Mutating a nanobody against the TonB C-terminal region

The target is the C-terminal region of a TonB protein from Chitinophaga.

Target sequence: MNVFTQVDHMPEYPGGKAALAKFLVKNFRYPEQEQFQATFFCRFVIDTTGKVIAAGILNKSLAEWSPAERALVNAVTKMPKWKPGSCAGKVVPVLFVLPLRL

Starting nanobody, numbered sequentially along the chain: QVQLQESGGGLVQAGGSLRLSCAASGSTLSDKLVGWYRQAPGKQRELVAVIYEDYTNYADSVKGRFTISRDNAKNTVYLQMDSLRPEDTAVYYCNARAVLDVDGDYWGQGTQVTVSS

This is the structural model for those sequences.
């Protein structure tokens, strides 16, 4: 699968950035006994149908994920369909890297 | 430049109550993830409660005793602390974050809560 990183029109979450933030906060299960804030670099692909696939943590294998990172990936896999990205008038799958603080 | 100012801390006997306030200037809290954290001497800072719009969540150790709330007209978030215990003794910090931005993380200077037995 050829996944794009730069496109004419990036994928869009339904309702925009504010709705995306709300979804993540509501669906992120804070790990028990975590006591410090965390910055995450989550990655995933929005496919040509708008589905979220291949969710993970940037530059980490599954074995390296913290409990908080596992919770974030779980939340990301529950996202509704996005508006897919496009390049040169064609819908294409797009890699999305999402920096966030939860 | 966002500034967060905590108030309402103090000394209270076990079983008592306090209400902490976190007032913000320079940004609105209504679109932020706002949390109360606490740090006891020699321990790491730990999450107490968070609020985002109508969503709230609490650490297990405070569920049923603490209530986080927000007054958007005053740009202020509160932590109502009831049935206080000596183990709640800590410096309490307010934090506000723009969830989708690594630059939107703000902390207050903290307010001391001391619960005597």
């Amino acid at each position: 699968m050829n996944v794009f990183t730069q496109v004419d029109h990036m994928p869009e979450y339904p309702g925009g950035k504010a709705a995306l933030a709300k979804f993540l906060v509501k669906n992120f299960r804070y790990p028990e006994q975590e006591q410090f804030q965390a910055t995450f670099f989550c990655r995933f692909v929005i496919d040509t149908t708008g589905k979220v696939i291949a969710a993970g943590i940037l530059n980490k294998s599954l074995a390296e994920w913290s409990p908080a990172e596992r919770a974030l990936v779980n939340a990301v896999t529950k996202m509704p369909k996005w508006k897919p990205g496009s390049c040169a008038g064609k819908v294409v799958p797009v890699l999305f890297v999402l920096p966030l603080r939860l | 430049q966002v500034q967060l100012q905590e108030s309402g801390g103090g000394l209270v006997q076990a079983g008592g109550s306090l209400r902490l306030s976190c007032a913000a200037s320079g940004s609105t809290l209504s679109d932020k993830l706002v949390g109360w954290y606490r740090q006891a001497p020699g321990k790491q800072r730990e999450l107490v409660a968070v609020i985002y719009e109508d969503y709230t969540n609490y650490a297990d150790s405070v569920k049923g005793r603490f209530t986080i709330s927000r007054d958007n007209a005053k740009n202020t978030v509160y932590l109502q602390m009831d049935s206080l215990r000596p183990e709640d003794t800590a410096v309490y910090y307010c934090n506000a974050r723009a969830v989708l931005d690594v630059d939107g993380d703000y902390w207050g200077q903290g307010t001391q809560v001391t619960v005597s037995s």

Every structure and every effect on binding described here is a computer prediction, not a measurement.

1. Asp105→Ala, in the nanobody's CDR3, scores above the starting design. The aspartate lies against the target's Arg101 and forms a salt bridge with it, whereas alanine only grazes Arg101 and Gln37. Elsewhere, the binder's Arg97 gains contact with target Gln37, and its Val50 leaves target Tyr30. The salt bridge appears dispensable, perhaps because pairing exposed charges barely repays the cost of displacing their water. This variant becomes the baseline.

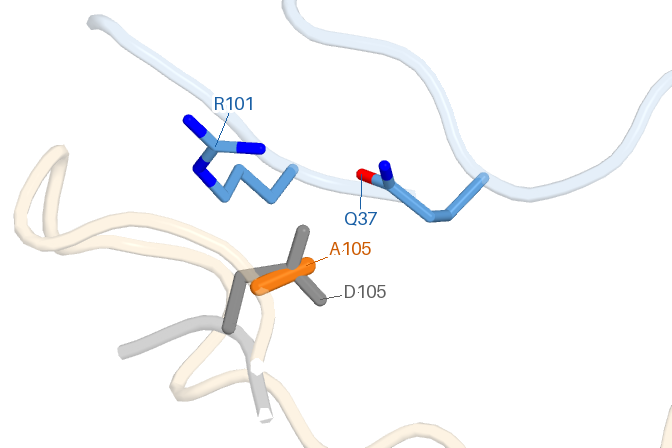
Asp105→Ala beside target Gln37 and Arg101, with the old side chain in gray, the new one in orange and target residues in blue. Each close-up shows one of several predicted models, with close polar atoms joined by dashes; the text counts only contacts that most of the models share.

2. Tyr52→Phe and Tyr55→Lys in CDR2, with Gly104→Pro in CDR3, score far below the baseline. In the baseline, Tyr52 rests on Ala21, Lys22 and Val25 of a target helix, Tyr55 covers Val25 and Lys26, and Gly104 has no steady contact. The variant yields no reliable binding pose, so there are no new contacts to inspect, and the three mutations cannot be judged separately.

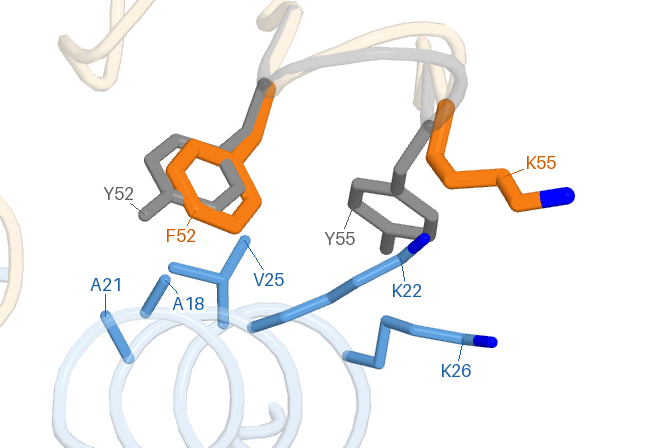
Tyr52→Phe and Tyr55→Lys, overlaid on the earlier pose, near target Ala21, Lys22, Val25 and Lys26.

3. Tyr52→Asn is predicted to impair binding severely. A small polar amide replaces the ring that covers the target's Ala21, Lys22 and Val25. Losing that broad surface may contribute, but the complex cannot be modelled with confidence, so the cause remains uncertain.

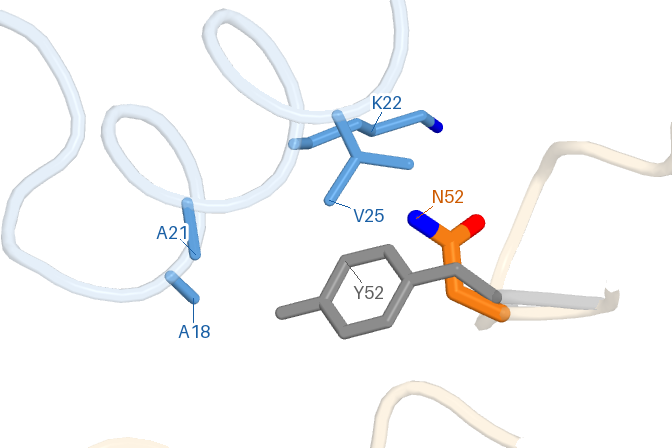
Tyr52→Asn, overlaid on the earlier pose, near target Ala18, Ala21, Lys22 and Val25.

4. With Asn57→Lys in CDR2 and Ala98→Ser and Ala105→Asn in CDR3, the variant scores level with the baseline. Positions 57 and 98 previously had no steady contact. Now Lys57 hydrogen-bonds to the backbone of target Phe28, and Ser98 brushes target Arg101. Asn105 hydrogen-bonds to Gln37 and lies against Arg101, both of which alanine only grazed. New contacts need not add up to a gain, and the baseline stays.

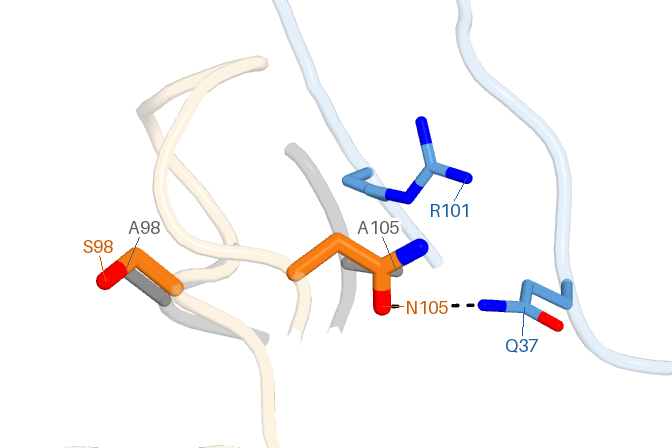
Ala105→Asn and Ala98→Ser with target Gln37 and Arg101.

5. On its own, Tyr52→Phe scores far below the baseline. Only a hydroxyl is removed from the ring lying on target Ala21, Lys22 and Val25, yet no dependable pose emerges. This mutation could therefore account for the result of variant 2. The contacts offer no explanation, since the tyrosine shows no hydrogen bond to the target.

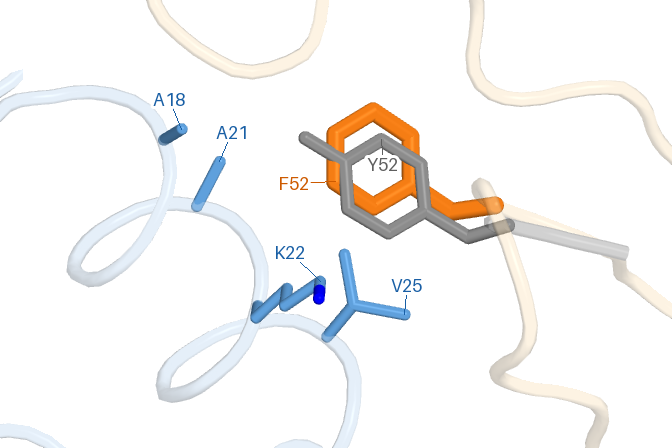
Tyr52→Phe beside target Ala18, Ala21, Lys22 and Val25.

6. A large drop in predicted binding follows Val102→Phe in CDR3. The valine sits against Pro99, on a target strand, and the phenylalanine variant cannot be placed confidently. A plausible reading is that this spot suits a compact side chain and lacks room for an aromatic ring.

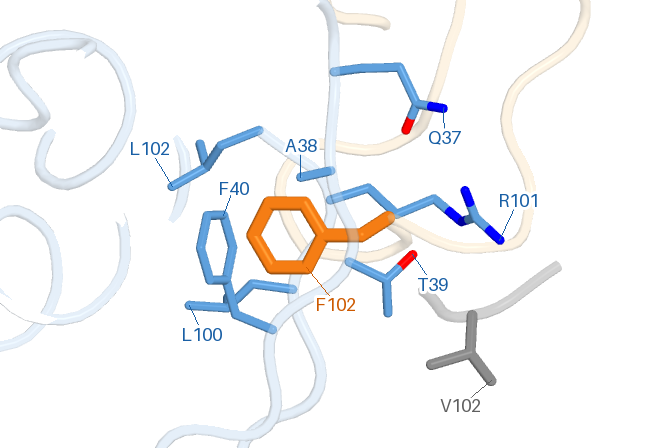
Val102→Phe, overlaid on the earlier pose, near target Thr39, Phe40, Leu100 and Arg101.

7. Together, Tyr55→Val, Leu100→Phe and Ala105→Asn are predicted to improve binding. The binder's Phe100, in CDR3, keeps the leucine's contacts with target Lys17, Leu20, Ala21 and Leu98 and also reaches the target's own Leu100. A larger hydrophobic group plausibly fills this space between helix and strand better. Val55 retains target Val25 and Lys26 and adds Lys22, while Asn105 only skims Phe36 and Arg101. The binder's Asn57 also gains a hydrogen bond to the backbone of target Val25. No single mutation can claim the gain, and all three enter the baseline.

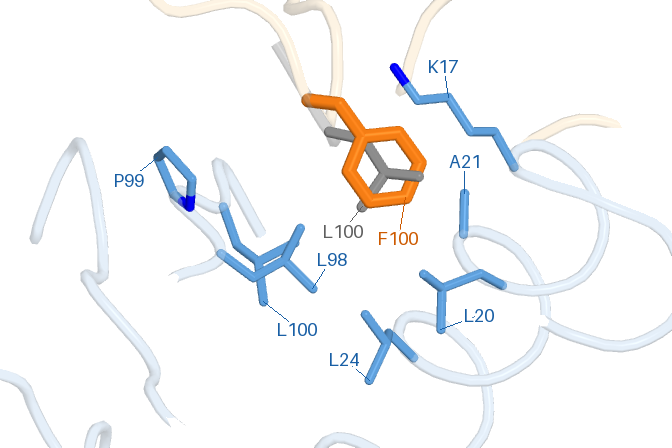
Leu100→Phe among target Lys17, Leu20, Ala21, Leu24, Leu98 and Leu100.

8. The pair Tyr52→Trp and Ala98→Pro scores below the baseline. Tryptophan touches the same target residues as tyrosine, Ala21, Lys22 and Val25, and proline grazes Arg101 just as alanine does. In the framework, the binder's Asp60 gains a salt bridge with target Arg29, but its Lys63 comes near that same positive charge. The bulkier ring or a constrained CDR3 backbone could be responsible; the contacts do not settle it.

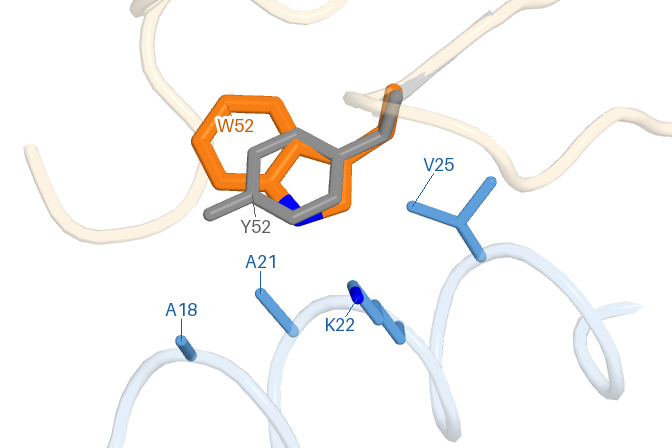
Tyr52→Trp beside target Ala18, Ala21, Lys22 and Val25.

9. Ala98→Val is predicted to impair binding. The alanine's faint touch on target Arg101 disappears, but the larger changes lie elsewhere. The binder's Leu33, in CDR1, loses target Val25 and Leu102, and its Val50 loses Tyr30, while new contacts form with target Ala18, Val25 and Phe36. A side chain that branches close to the backbone may reshape CDR3 and shift how the whole nanobody sits.

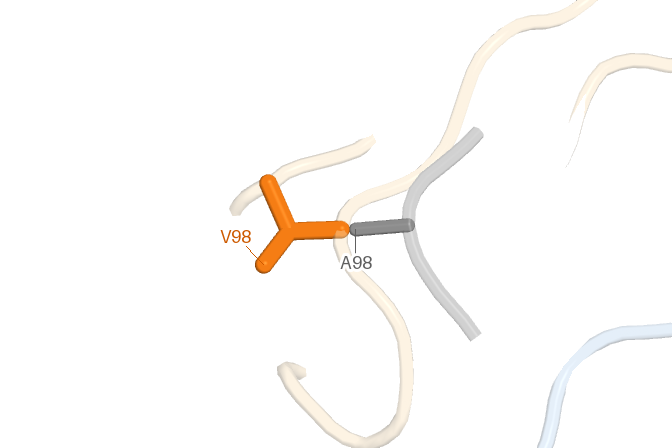
Ala98→Val, with no target residue near enough to be drawn.

10. Glu53→Tyr, in CDR2, leaves predicted binding essentially unchanged. Glutamate both rests against target Lys22 and forms a salt bridge with it, and tyrosine keeps only the packing. The binder's Asp60 meanwhile pairs with target Arg29. Either that compensates or the original bridge is worth little. The baseline keeps Glu53.

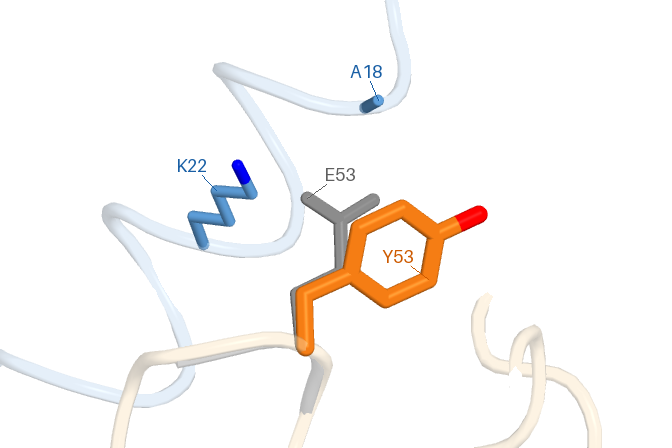
Glu53→Tyr near target Ala18 and Lys22.

11. Combining Leu33→Ile with Val99→Tyr gives a variant that scores below the baseline. Leu33 spans target Val25 and Leu102, but isoleucine reaches only Val25. In CDR3, Val99 touches target Ala21 and makes a backbone-to-backbone hydrogen bond with Arg101; tyrosine keeps Ala21 and adds Lys17 but loses that bond. The binder's Tyr52 also slips off target Val25. The ring may pull CDR3 out of alignment, although either mutation could carry the cost.

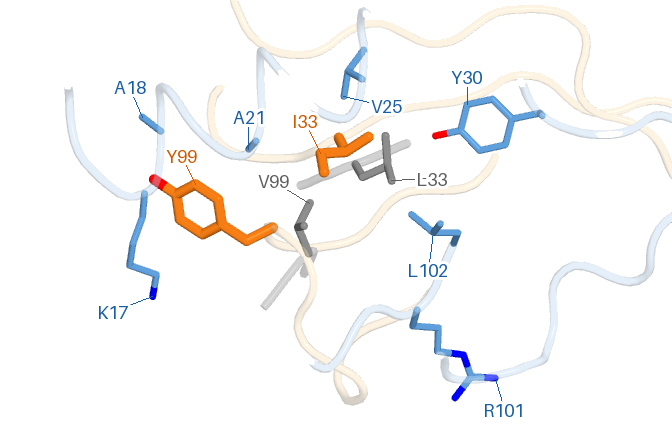
Val99→Tyr and Leu33→Ile with target Lys17, Ala21, Val25, Arg101 and Leu102.

12. Asn57→Lys, this time alone, scores above the baseline. Asparagine hydrogen-bonds to the backbone of target Val25 and Phe28 and touches Tyr30. Lysine keeps both bonds, adds one to the backbone of Lys26, and lies along that residue instead of Tyr30. Helix ends expose carbonyl oxygens, and a long, positively charged side chain is probably well suited to capping them. The binder's Phe100 also reaches target Leu24, while the Glu53 salt bridge is lost. Lys57 is carried forward.

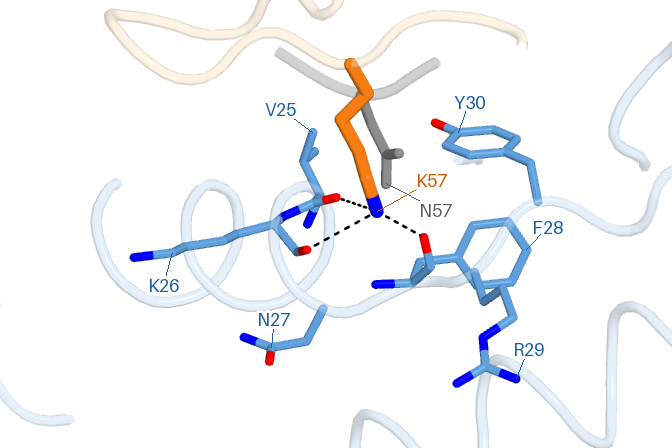
Asn57→Lys beside target Val25, Lys26, Phe28 and Tyr30.

13. Tyr52→Phe with Val102→Pro scores about the same as the baseline and is not kept. Phe52 covers target Ala21, Lys22 and Val25 just as tyrosine does. Pro102 gives up the valine's packing on target Thr39 and Pro99 but makes a backbone hydrogen bond with Arg101. The contrast with variant 5 suggests that the effect of Phe52 depends on the surrounding sequence.

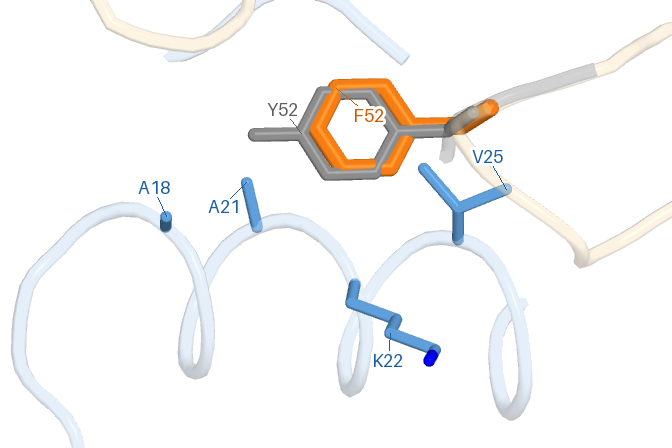
Tyr52→Phe with target Ala18, Ala21, Lys22 and Val25.

14. Three CDR3 mutations, Val99→Trp, Phe100→Tyr and Val102→Tyr, are predicted to impair binding sharply. No credible pose remains. In the baseline these positions supply the backbone bond to target Arg101, the hydrophobic contacts around Leu20, Leu24 and Leu98, and the packing on Thr39 and Pro99. Two large rings in place of valines may crowd the site, and a hydroxyl at position 100 may be costly to bury, but these effects cannot be separated.

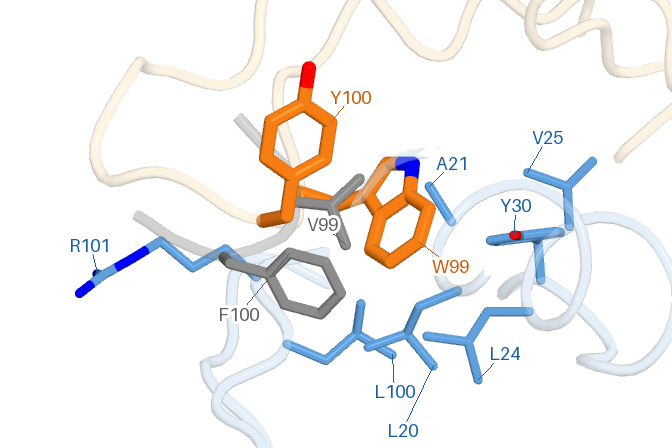
Val99→Trp and Phe100→Tyr near target Leu20, Ala21, Leu24, Leu100 and Arg101.

15. Predicted binding holds steady with Tyr52→Phe, Ala98→Asp and Val102→Pro, so the baseline stays. Phe52 keeps the tyrosine's contacts, and Pro102 here retains target Thr39 and Pro99 while adding the backbone bond with Arg101. Asp98, like alanine, only brushes target Arg101 and forms no salt bridge. Comparison with variant 13 suggests that the added negative charge brings nothing, even beside an arginine.

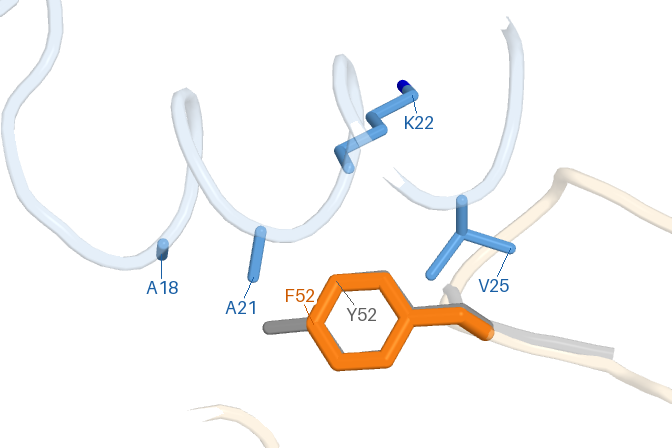
Tyr52→Phe next to target Ala18, Ala21, Lys22 and Val25.

16. Tyr52→Phe paired with Gly104→Leu is predicted to improve binding. Phe52 again covers target Ala21, Lys22 and Val25, and Leu104, like glycine, makes no steady target contact. Elsewhere, the binder's Lys57 gains target Tyr30, and its Val102 gains target Leu100. Replacing a flexible glycine might steady CDR3, though the contacts at the mutated positions do not explain the gain. Both mutations join the baseline.

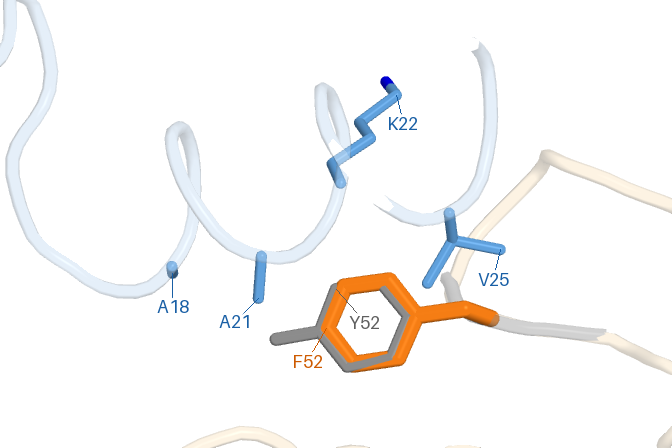
Tyr52→Phe shown with target Ala18, Ala21, Lys22 and Val25.

17. Phe100→Ile scores below the baseline. The ring reaches target Lys17, Leu20, Ala21, Leu24, Leu98 and Leu100, whereas isoleucine holds only Leu20 and Ala21. The binder's Arg97 also loses target Leu102. Both side chains are hydrophobic, so size and shape probably matter here: the smaller one no longer bridges helix and strand.

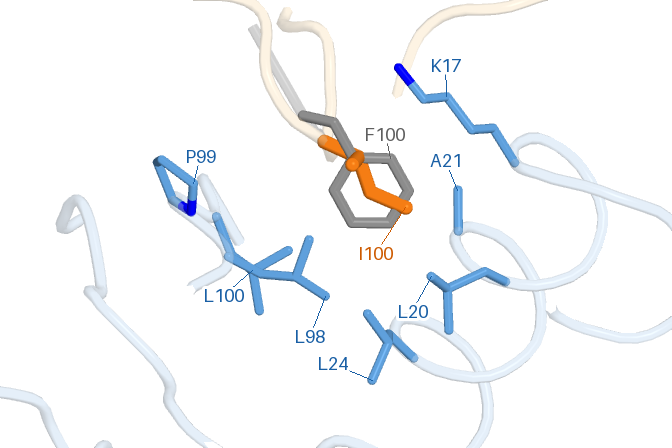
Phe100→Ile among target Lys17, Leu20, Ala21, Leu24, Leu98 and Leu100.

18. The reversal Phe52→Tyr scores on a par with the baseline, which is retained. Either ring lies on target Ala21, Lys22 and Val25, so the hydroxyl seems unimportant in this setting. Because this variant keeps Leu104 and still matches the baseline, it points to Gly104→Leu as the source of the gain in variant 16.

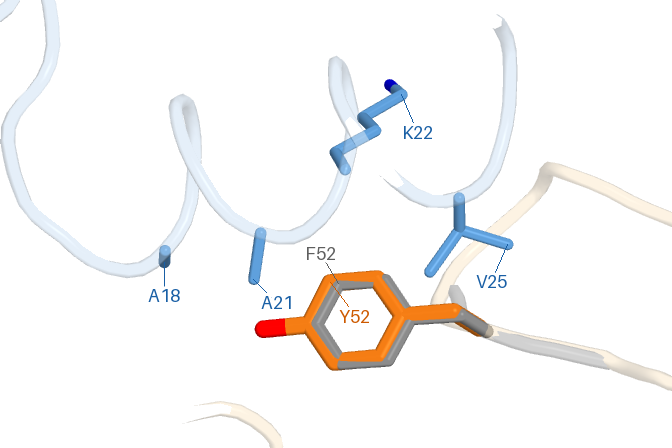
Phe52→Tyr beside target Ala18, Ala21, Lys22 and Val25.

The best design is variant 16, which scores far above the start and has a confidently predicted interface. Relative to the starting nanobody, it carries Tyr52→Phe, Tyr55→Val, Asn57→Lys, Leu100→Phe, Gly104→Leu and Asp105→Asn.

Final sequence: QVQLQESGGGLVQAGGSLRLSCAASGSTLSDKLVGWYRQAPGKQRELVAVIFEDVTKYADSVKGRFTISRDNAKNTVYLQMDSLRPEDTAVYYCNARAVFDVDLNYWGQGTQVTVSS

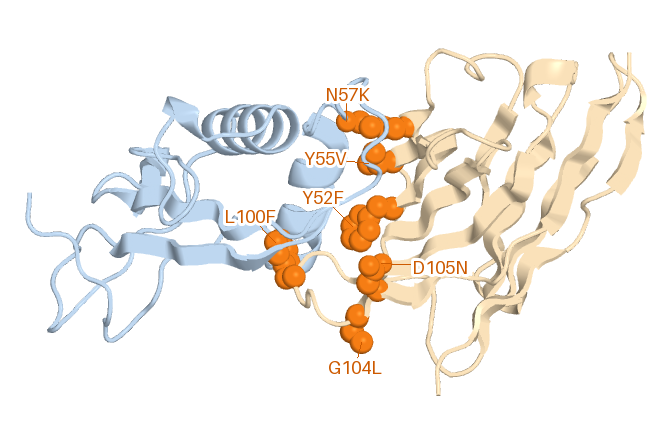
The whole final complex, with the target in pale blue, the binder in pale orange and the side chains that differ from the start as orange spheres.

For this target, the predictions favor hydrophobic coverage of a helix and its neighboring strand, together with hydrogen bonds to the target's backbone. In CDR3, they favor phenylalanine at 100, reaching target Leu20, Leu24, Leu98 and Leu100. It is flanked by compact residues: Val99, whose backbone pairs with target Arg101, and valine or proline at 102. Leucine is preferred to glycine at 104 despite having no steady target contact. Position 105 needs no negative charge, and in the final model Asn105 hydrogen-bonds to target Gln37.

Along the helix, the predictions favor an aromatic ring at binder position 52, where tyrosine is tolerated more consistently than phenylalanine, and Lys57 against the backbone of target Val25, Lys26 and Phe28. The binder's Leu33 and Val55 add packing around target Val25, while its Leu47 and Val50 cover Tyr30.

The substitutions to avoid, on these predictions, are asparagine at binder position 52, valine at 98, isoleucine at 100 and phenylalanine at 102. Large rings at 99 are also suspect, though they appear only alongside other mutations. The salt bridges from positions 53 and 105 can be given up without a predicted penalty, so close fit and backbone hydrogen bonds look like the better priorities.